# Substitutions in a minibinder against an ESAT-6-like protein

The target was an ESAT-6-like protein from Lactobacillaceae.

Target sequence: MTLIKMTPEQLRASATQYQRGSQSITEVLNQLTRTQQEIESDWQGHGFDRFNQEFQELSPKIRQFAELLEEINHKLNQSADAMDQTDQQIASQF

Starting binder sequence: DDEDPDLSDEELEELENSYASIAKSLVESGKMSPRAGFFLAYILYLAGYRKIAKRIYEVIKALQ

Co-folded model of the target and the binder:
């Protein structure tokens, strides 16, 4: 892994991008959910029943991917926090 | 500054590799169907992650 040389600031910036990605995925999925419901309401419903079933089956897998991005966010922040604590302890000894 | 709102090219490339590796692993393990993987790519494309979406699409297509 190339993460060995990352600073706490670089770790937090990377973590933020995983959180941002997770939120962006979730926001798009929520938007599509609302749009799908509007399309069903307007267009007889039966023409989109199969698409709606697929959408409902696939959406949980997309949310699962977003959850994995959140886990990476937390782990990177935890690593950055640990490095900051060590740096503070060393600095306080001098 | 490098840590202002925009990502460096190196950071973007690492995100591309990371997201694609996660998606590939989920499809290979059976936790995500190839159809769900292509849908993920579509969602990411709409979210503005166009390079990541293309990478995921290509990776999953190669597993077919």
């Amino acid at each position: 892994m190339t993460l060995i040389k990352m600073t706490p600031e670089q770790l937090r910036a990377s973590a933020t991008q995983y959180q941002r990605g997770s939120q962006s995925i979730t926001e798009v999925l929520n938007q599509l959910t609302r749009t799908q419901q509007e399309i069903e309401s307007d267009w007889q419903g039966h023409g989109f029943d199969r698409f709606n079933q697929e959408f409902q089956e696939l959406s949980p897998k997309i949310r699962q991917f977003a959850e994995l991005l959140e886990e990476i966010n937390h782990k990177l922040n935890q690593s950055a926090d640990a490095m900051d604590q060590t740096d503070q302890q060393i600095a306080s000894q001098f | 500054d490098d840590e202002d709102p925009d990502l460096s090219d190196e950071e973007l490339e690492e995100l591309e590799n990371s997201y694609a590796s996660i998606a590939k692993s989920l499809v290979e393990s059976g936790k995500m169907s190839p159809r769900a993987g292509f849908f993920l790519a579509y969602i990411l494309y709409l979210a503005g992650y166009r390079k990541i979406a293309k990478r995921i699409y290509e990776v999953i297509k190669a597993l077919q």

All structures and outcomes here were computed rather than measured, so experiments might disagree.

## Round 1: E16M/M32H

In the binder, E16 on helix 1 had no steady contact with the target, while loop residue M32 lay against target K61. The variant came out ahead in the prediction and became the reference, the design on which further substitutions were made and judged.

H32 kept the K61 contact and added a hydrogen bond to target Q64, and binder Y49 shifted from target G21 to S24. Since M16 found no partner, histidine's polar ring was the likelier contributor, although neither substitution was tested alone.

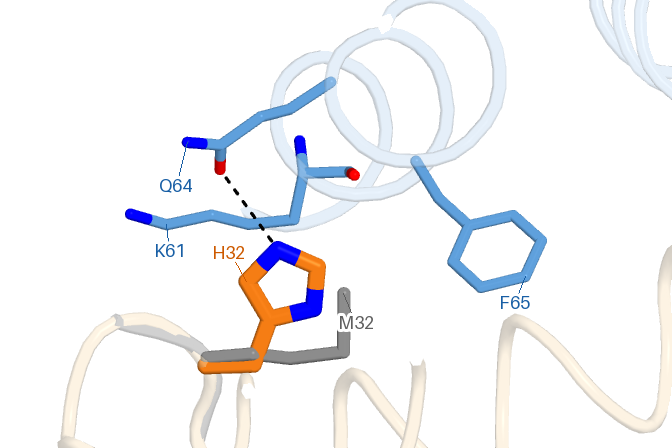
M32H beside target K61, Q64 and F65, with the old side chain gray, the new one orange and target residues blue. Dashes in these pictures mark polar contacts in a single prediction; the text follows the consensus of the predictions, so the two can differ.

## Round 2: Y19L/Y45W

Y19, on helix 1, touched target Y18, F65 and L69 and hydrogen-bonded to the Q17 backbone. Binder Y45, on helix 2, had no lasting contact. The calculation strongly disfavored the pair and gave no reliable complex. Leucine lacks tyrosine's ring and hydroxyl, so it probably sacrificed both packing and the bond, though W45 may also have mattered.

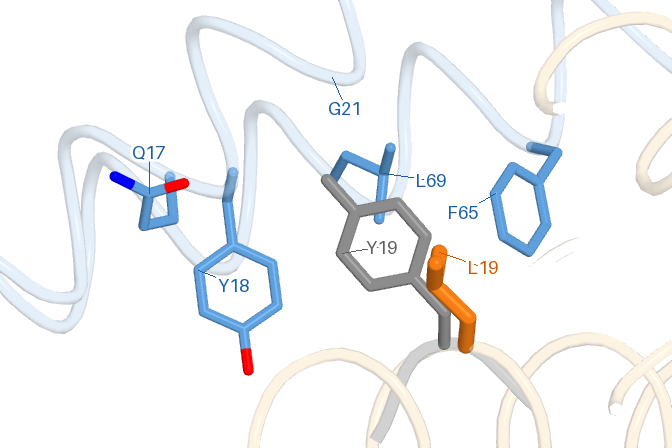
Y19L, overlaid on the reference pose, near target Q17, Y18, F65 and L69.

## Round 3: L7I/S18T/R35V/L44M

Loop residue L7 touched target Q17, and S18 on helix 1 hydrogen-bonded to target Y18. On helix 2, R35 formed a salt bridge with target E54, and L44 met target I25. This set underperformed badly in silico, leaving its placement uncertain. Valine cannot keep a salt bridge, and branching near the backbone, as in valine and threonine, may have strained the helices.

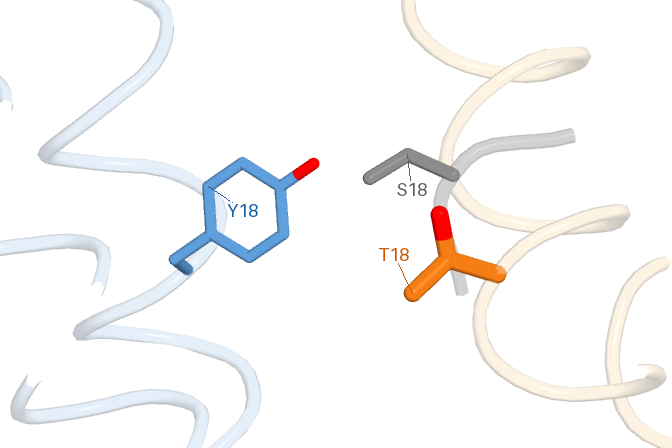
S18T next to target Y18.

## Round 4: L7K/A47M

Binder L7 rested on target Q17, and A47, late in helix 2, on target S24. The variant fell far behind in the prediction, with no dependable pose. Methionine may have overfilled a space suited to alanine, or lysine may have been a poor replacement for leucine's nonpolar surface.

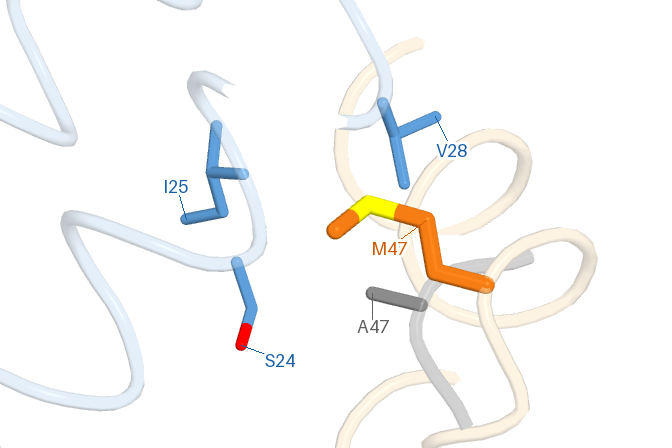
A47M, overlaid on the reference pose, near target S24, I25 and V28.

## Round 5: S33V/R35N

Loop residue S33 grazed target L58, while binder R35 paired with target E54. These substitutions were heavily disfavored by the calculation, which could not place the binder with confidence. Short, neutral asparagine cannot replace arginine's charge, a plausible cost shared with round 3. Valine may also have disturbed the turn into helix 2.

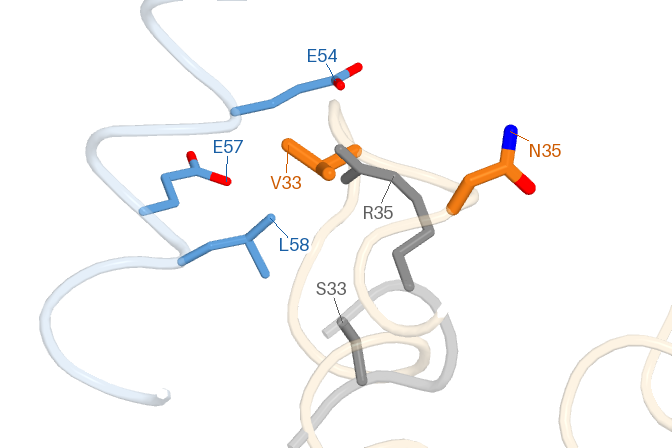
R35N and S33V with target E54, E57 and L58.

## Round 6: D4W/I43F

D4, in the N-terminal loop, made a hydrogen bond to target Q17 and a salt bridge to target R20. On helix 2, I43 nestled among target I25, V28 and I62. The prediction put this variant far behind, and no trustworthy pose emerged. Phenylalanine was possibly too bulky for that aliphatic patch, and tryptophan removed a paired charge.

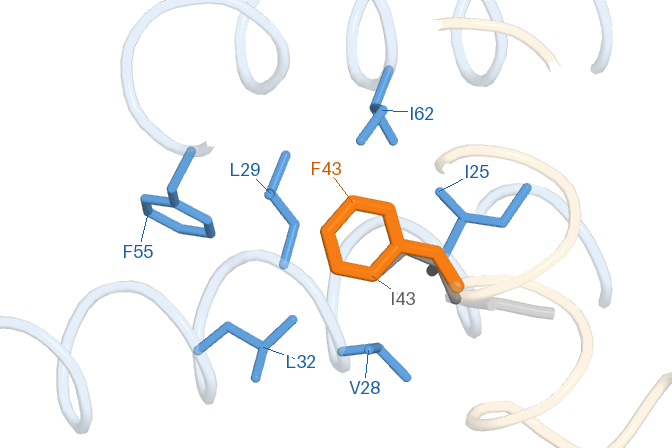
I43F among target I25, V28, L29, L32, F55 and I62.

## Round 7: E14V/H32L/A36D/I43L

E14 on helix 1 brushed target M1. Binder H32 and A36 (helix 2) both touched target K61, with H32 also bonding to target Q64, and I43 met target I25, V28 and I62. The set underperformed by a wide margin in silico.

Without a reliable complex, the cause remained open. Leucine could not bond to Q64, aspartate put a charge in a close-packed spot, and position 43 may have needed isoleucine's particular shape.

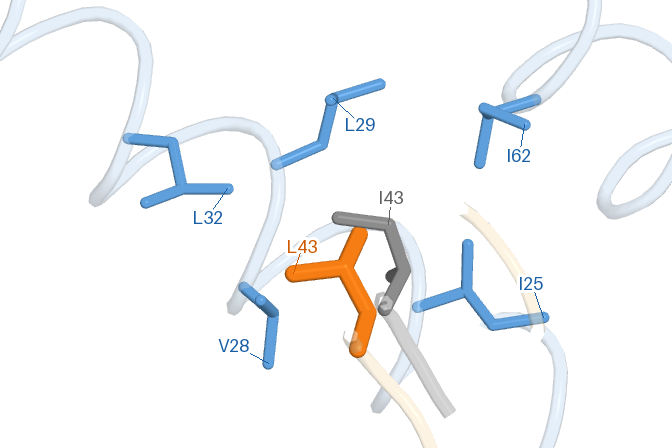
I43L, overlaid on the reference pose, near target I25, V28 and I62.

## Round 8: E3M/S25K

Neither E3, in the N-terminal loop, nor S25, on helix 1, touched the target consistently. The variant outperformed the reference in silico and replaced it.

M3 only skimmed target Q17, and K25 had no steady partner. Elsewhere, binder I22 gained contact with target L68, while Y49 regained target G21 and hydrogen-bonded to target S24. The benefit may therefore have come indirectly, through the seating of the helices.

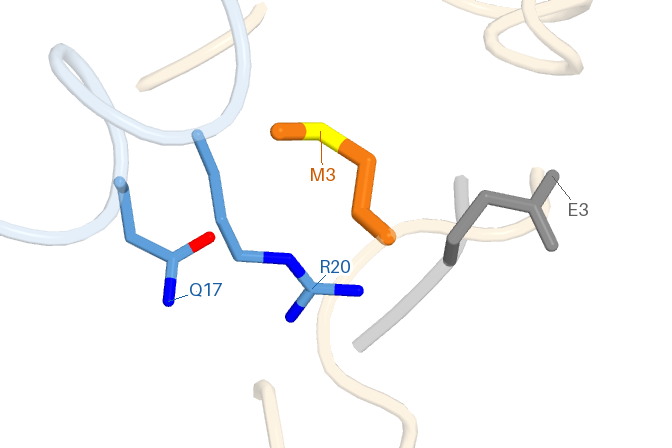
E3M near target Q17 and R20.

## Round 9: M3D/H32M/A47S/Y49A

Binder M3 skimmed target Q17, H32 engaged target K61 and Q64, A47 touched target S24, and loop residue Y49 covered target G21 and S24. The combination came out behind in the prediction.

S47 still touched S24, but D3 and A49 had no steady contacts, M32 lacked the Q64 bond, and binder I22 lost target L68 and I72. Several losses around the edge of the interface probably added up.

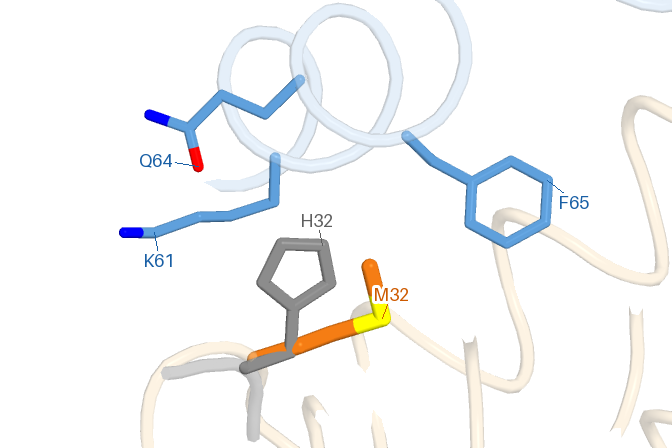
H32M beside target K61, Q64 and F65.

## Round 10: M3E/F39K

M3 lightly touched target Q17, whereas F39, on helix 2, sat against target F55, L58 and I62. The calculation sharply disfavored the pair and yielded no convincing pose. Earlier designs had tolerated E3, so suspicion fell on lysine, whose charge would be costly to bury among hydrophobic side chains.

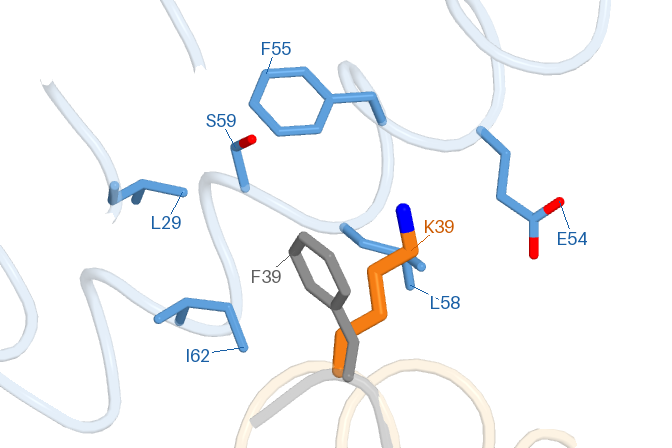
F39K, overlaid on the reference pose, near target F55, L58 and I62.

## Round 11: D4E/P5E/S29N/R50G

By now, binder D4 only brushed target Q17 and R20. Its loop neighbor P5, S29 on helix 1 and R50 on helix 3 had no stable contacts. The calculation favored this variant, and all four substitutions entered the reference.

None of the new residues held on to the target. Binder Y49 exchanged its contacts with target S24 for a hydrogen bond to the backbone of target G21. The contacts did not explain the gain.

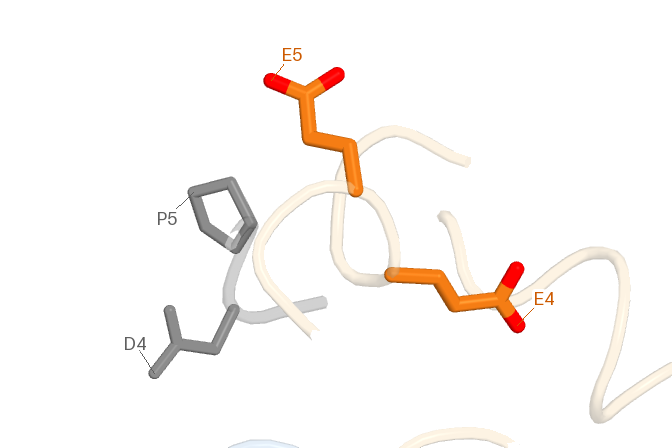
D4E and P5E, with the earlier binder overlaid on the variant's pose and no target residue close enough to draw.

## Round 12: M3F/L15A/Y19D/Y49F

M3 now grazed target R20 and S24. On helix 1, L15 and Y19 both met target Q17 and Y18, with Y19 also reaching target F65 and L69. Binder Y49 bonded to target G21. The variant trailed far behind in the prediction and could not be placed reliably. Alanine and aspartate probably stripped too much nonpolar surface from helix 1, while F49 lacked tyrosine's hydrogen-bonding hydroxyl.

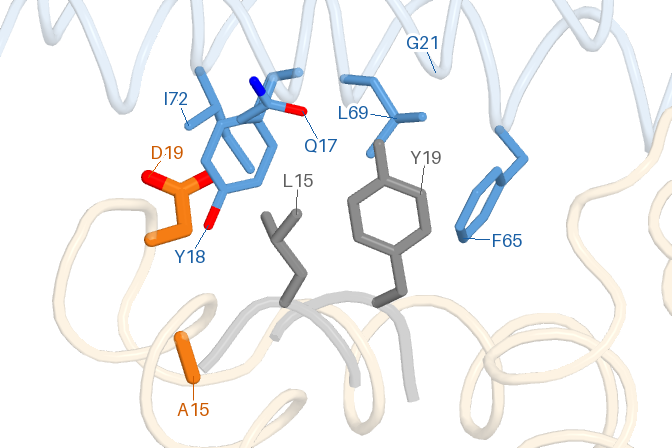
Y19D and L15A, overlaid on the reference pose, near target Q17, Y18, F65 and L69.

## Round 13: M3E/H32M

Two starting residues returned, replacing M3, which brushed target R20 and S24, and H32, which engaged target K61 and Q64. The pair underperformed in silico. E3 gained a salt bridge to R20, while M32 kept only the K61 contact. Apparently, a charge pair on a loop did not make up for losing M3 and the Q64 bond.

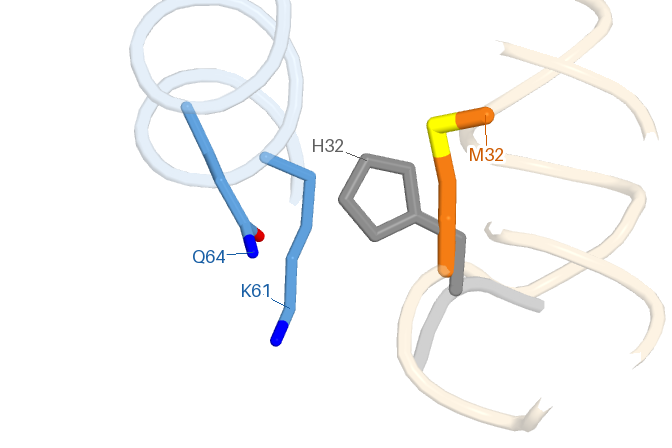
H32M with target K61 and Q64.

## Round 14: M3R/Y49W

M3 lay loosely by target R20 and S24, and Y49 touched target G21 and bonded to its backbone. The prediction came out about level, so the reference stayed.

R3 formed a salt bridge with target E27, touched S24 and made a backbone hydrogen bond with R20, but also brought the two positive charges close. W49 lay against R20 and G21 and bonded to S24, while binder I22 lost target L68. Repulsion and lost packing may have offset the added contacts.

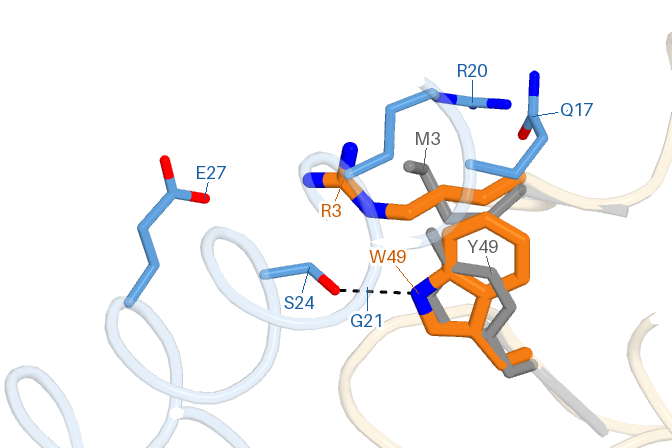
Y49W and M3R with target R20, G21, S24 and E27.

## Round 15: M3D/I22V/H32M/A36S

I22, on helix 1, spanned target F65, L68 and I72. Binder M3 grazed target R20 and S24, H32 bonded to target Q64, and both H32 and A36 touched target K61. The calculation strongly disfavored the set.

The shorter V22 no longer reached I72. The Q64 bond vanished, as did the bond from binder Y49 to target G21, although S36 retained K61 and binder L26 gained target F65. Thinner hydrophobic packing plausibly compounded the polar losses.

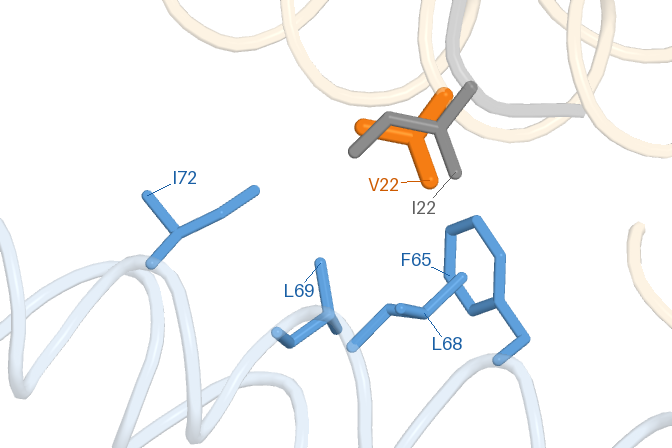
I22V facing target F65, L68, L69 and I72.

## Round 16: M3D/H32M

This round changed only M3, loosely beside target R20 and S24, and H32, the partner of target K61 and Q64. It came out behind in the prediction. D3 had no steady contact and M32 again lacked the Q64 bond, although binder R35 added packing against target E54. The setback was smaller than in round 15, suggesting that I22V, A36S or both had done further harm there.

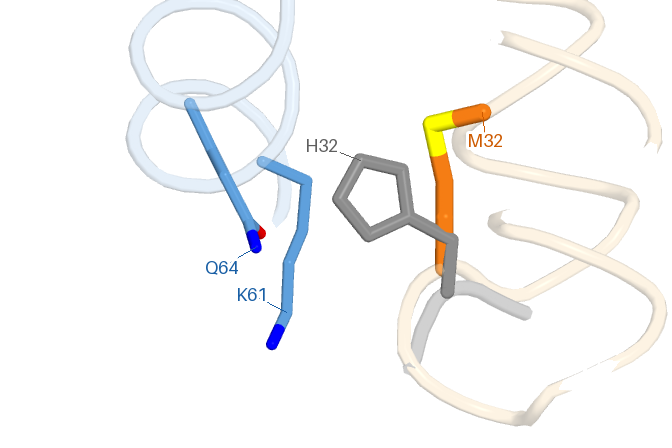
H32M near target K61 and Q64.

## Round 17: Y19S/H32W/A36I/L40F

Binder Y19 contacted target Q17, Y18, F65 and L69. H32 bonded to target Q64 and shared target K61 with A36, while L40 on helix 2 met target I62 and F65. The variant greatly underperformed in silico, with no credible pose. Serine probably left a cavity, while the three larger residues may have crowded their neighbors.

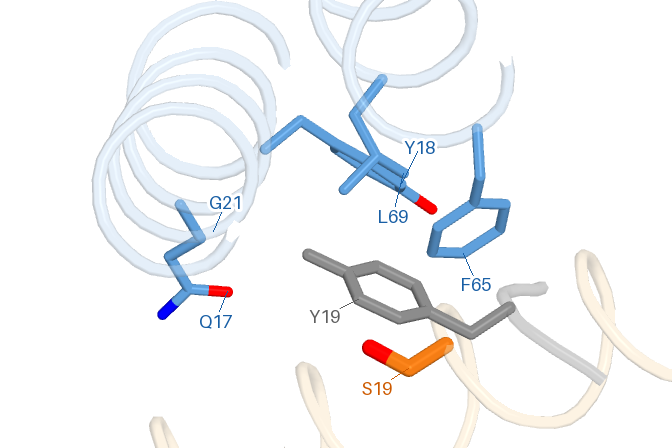
Y19S with target Q17, Y18, F65 and L69.

## Round 18: Y19I/H32R

Y19 joined packing against target Y18, F65 and L69 with a bond to the Q17 backbone, and binder H32 engaged target K61 and Q64. This pair landed far behind in the prediction, and its placement was unresolved. As in round 2, an aliphatic side chain seemed unable to stand in for tyrosine, though R32 might also have been repelled by K61.

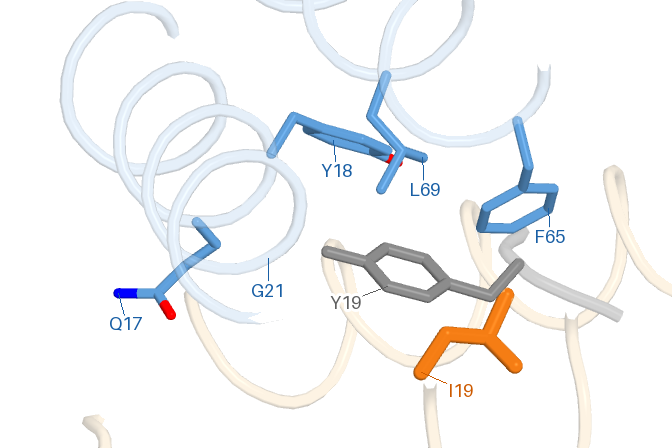
Y19I, overlaid on the reference pose, near target Q17, Y18, F65 and L69.

## Round 19: L26R/F39Y

L26 on helix 1 leaned on target L68, and binder F39 on target F55, L58 and I62. The pair was heavily disfavored by the calculation, which found no dependable complex. Both substitutions brought polar groups to hydrophobic surfaces, where shedding water would probably go uncompensated.

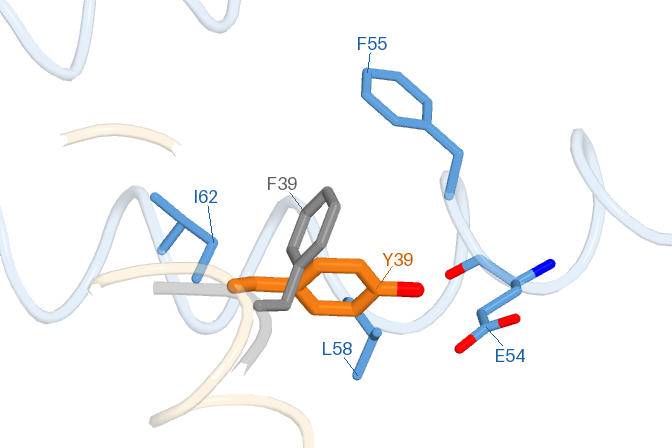
F39Y, overlaid on the reference pose, near target E54, F55, L58 and I62.

## The final design

The best design came from round 11 and finished far ahead of the start in the prediction, with a confidently modelled interface. It carried E3M/D4E/P5E/E16M/S25K/S29N/M32H/R50G.

Final binder sequence: DDMEEDLSDEELEELMNSYASIAKKLVENGKHSPRAGFFLAYILYLAGYGKIAKRIYEVIKALQ

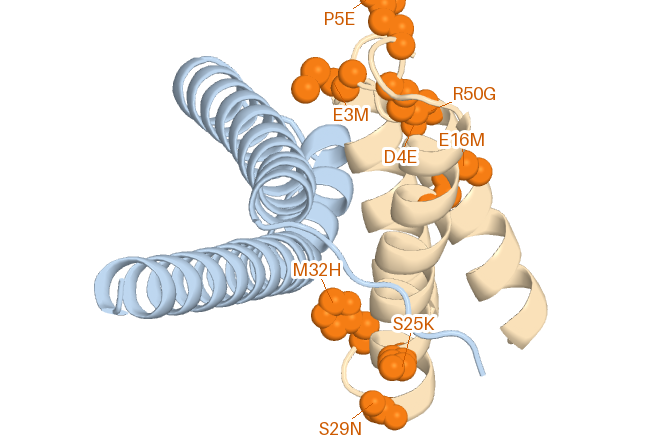
The final complex, with the target pale blue, the binder pale orange and side chains that differ from the start as orange spheres.

## What this target wants from a binder

The predictions favored keeping the binder's hydrophobic face intact. On helix 1, this meant tyrosine at 19, combining ring packing with a bond to the target backbone, and aliphatic I22 and L26 against the target patch of F65, L68 and I72. On helix 2, it meant aromatic F39 and aliphatic L40 and I43 around target I62, with small alanines at 36 and 47.

Around that core, the favored designs had histidine at 32 for target Q64, arginine at 35 for target E54, serine at 18 and leucine at 15 for target Y18, and an aromatic hydrogen-bond donor at 49 near target G21.

The calculation disfavored variants that put charged or polar groups in the core, reshaped its side chains or removed the surrounding polar bonds, and extra salt bridges from binder position 3 brought no net predicted gain. Because substitutions always came in groups, these preferences remained inferences, best supported by the repeated results at binder positions 19 and 32.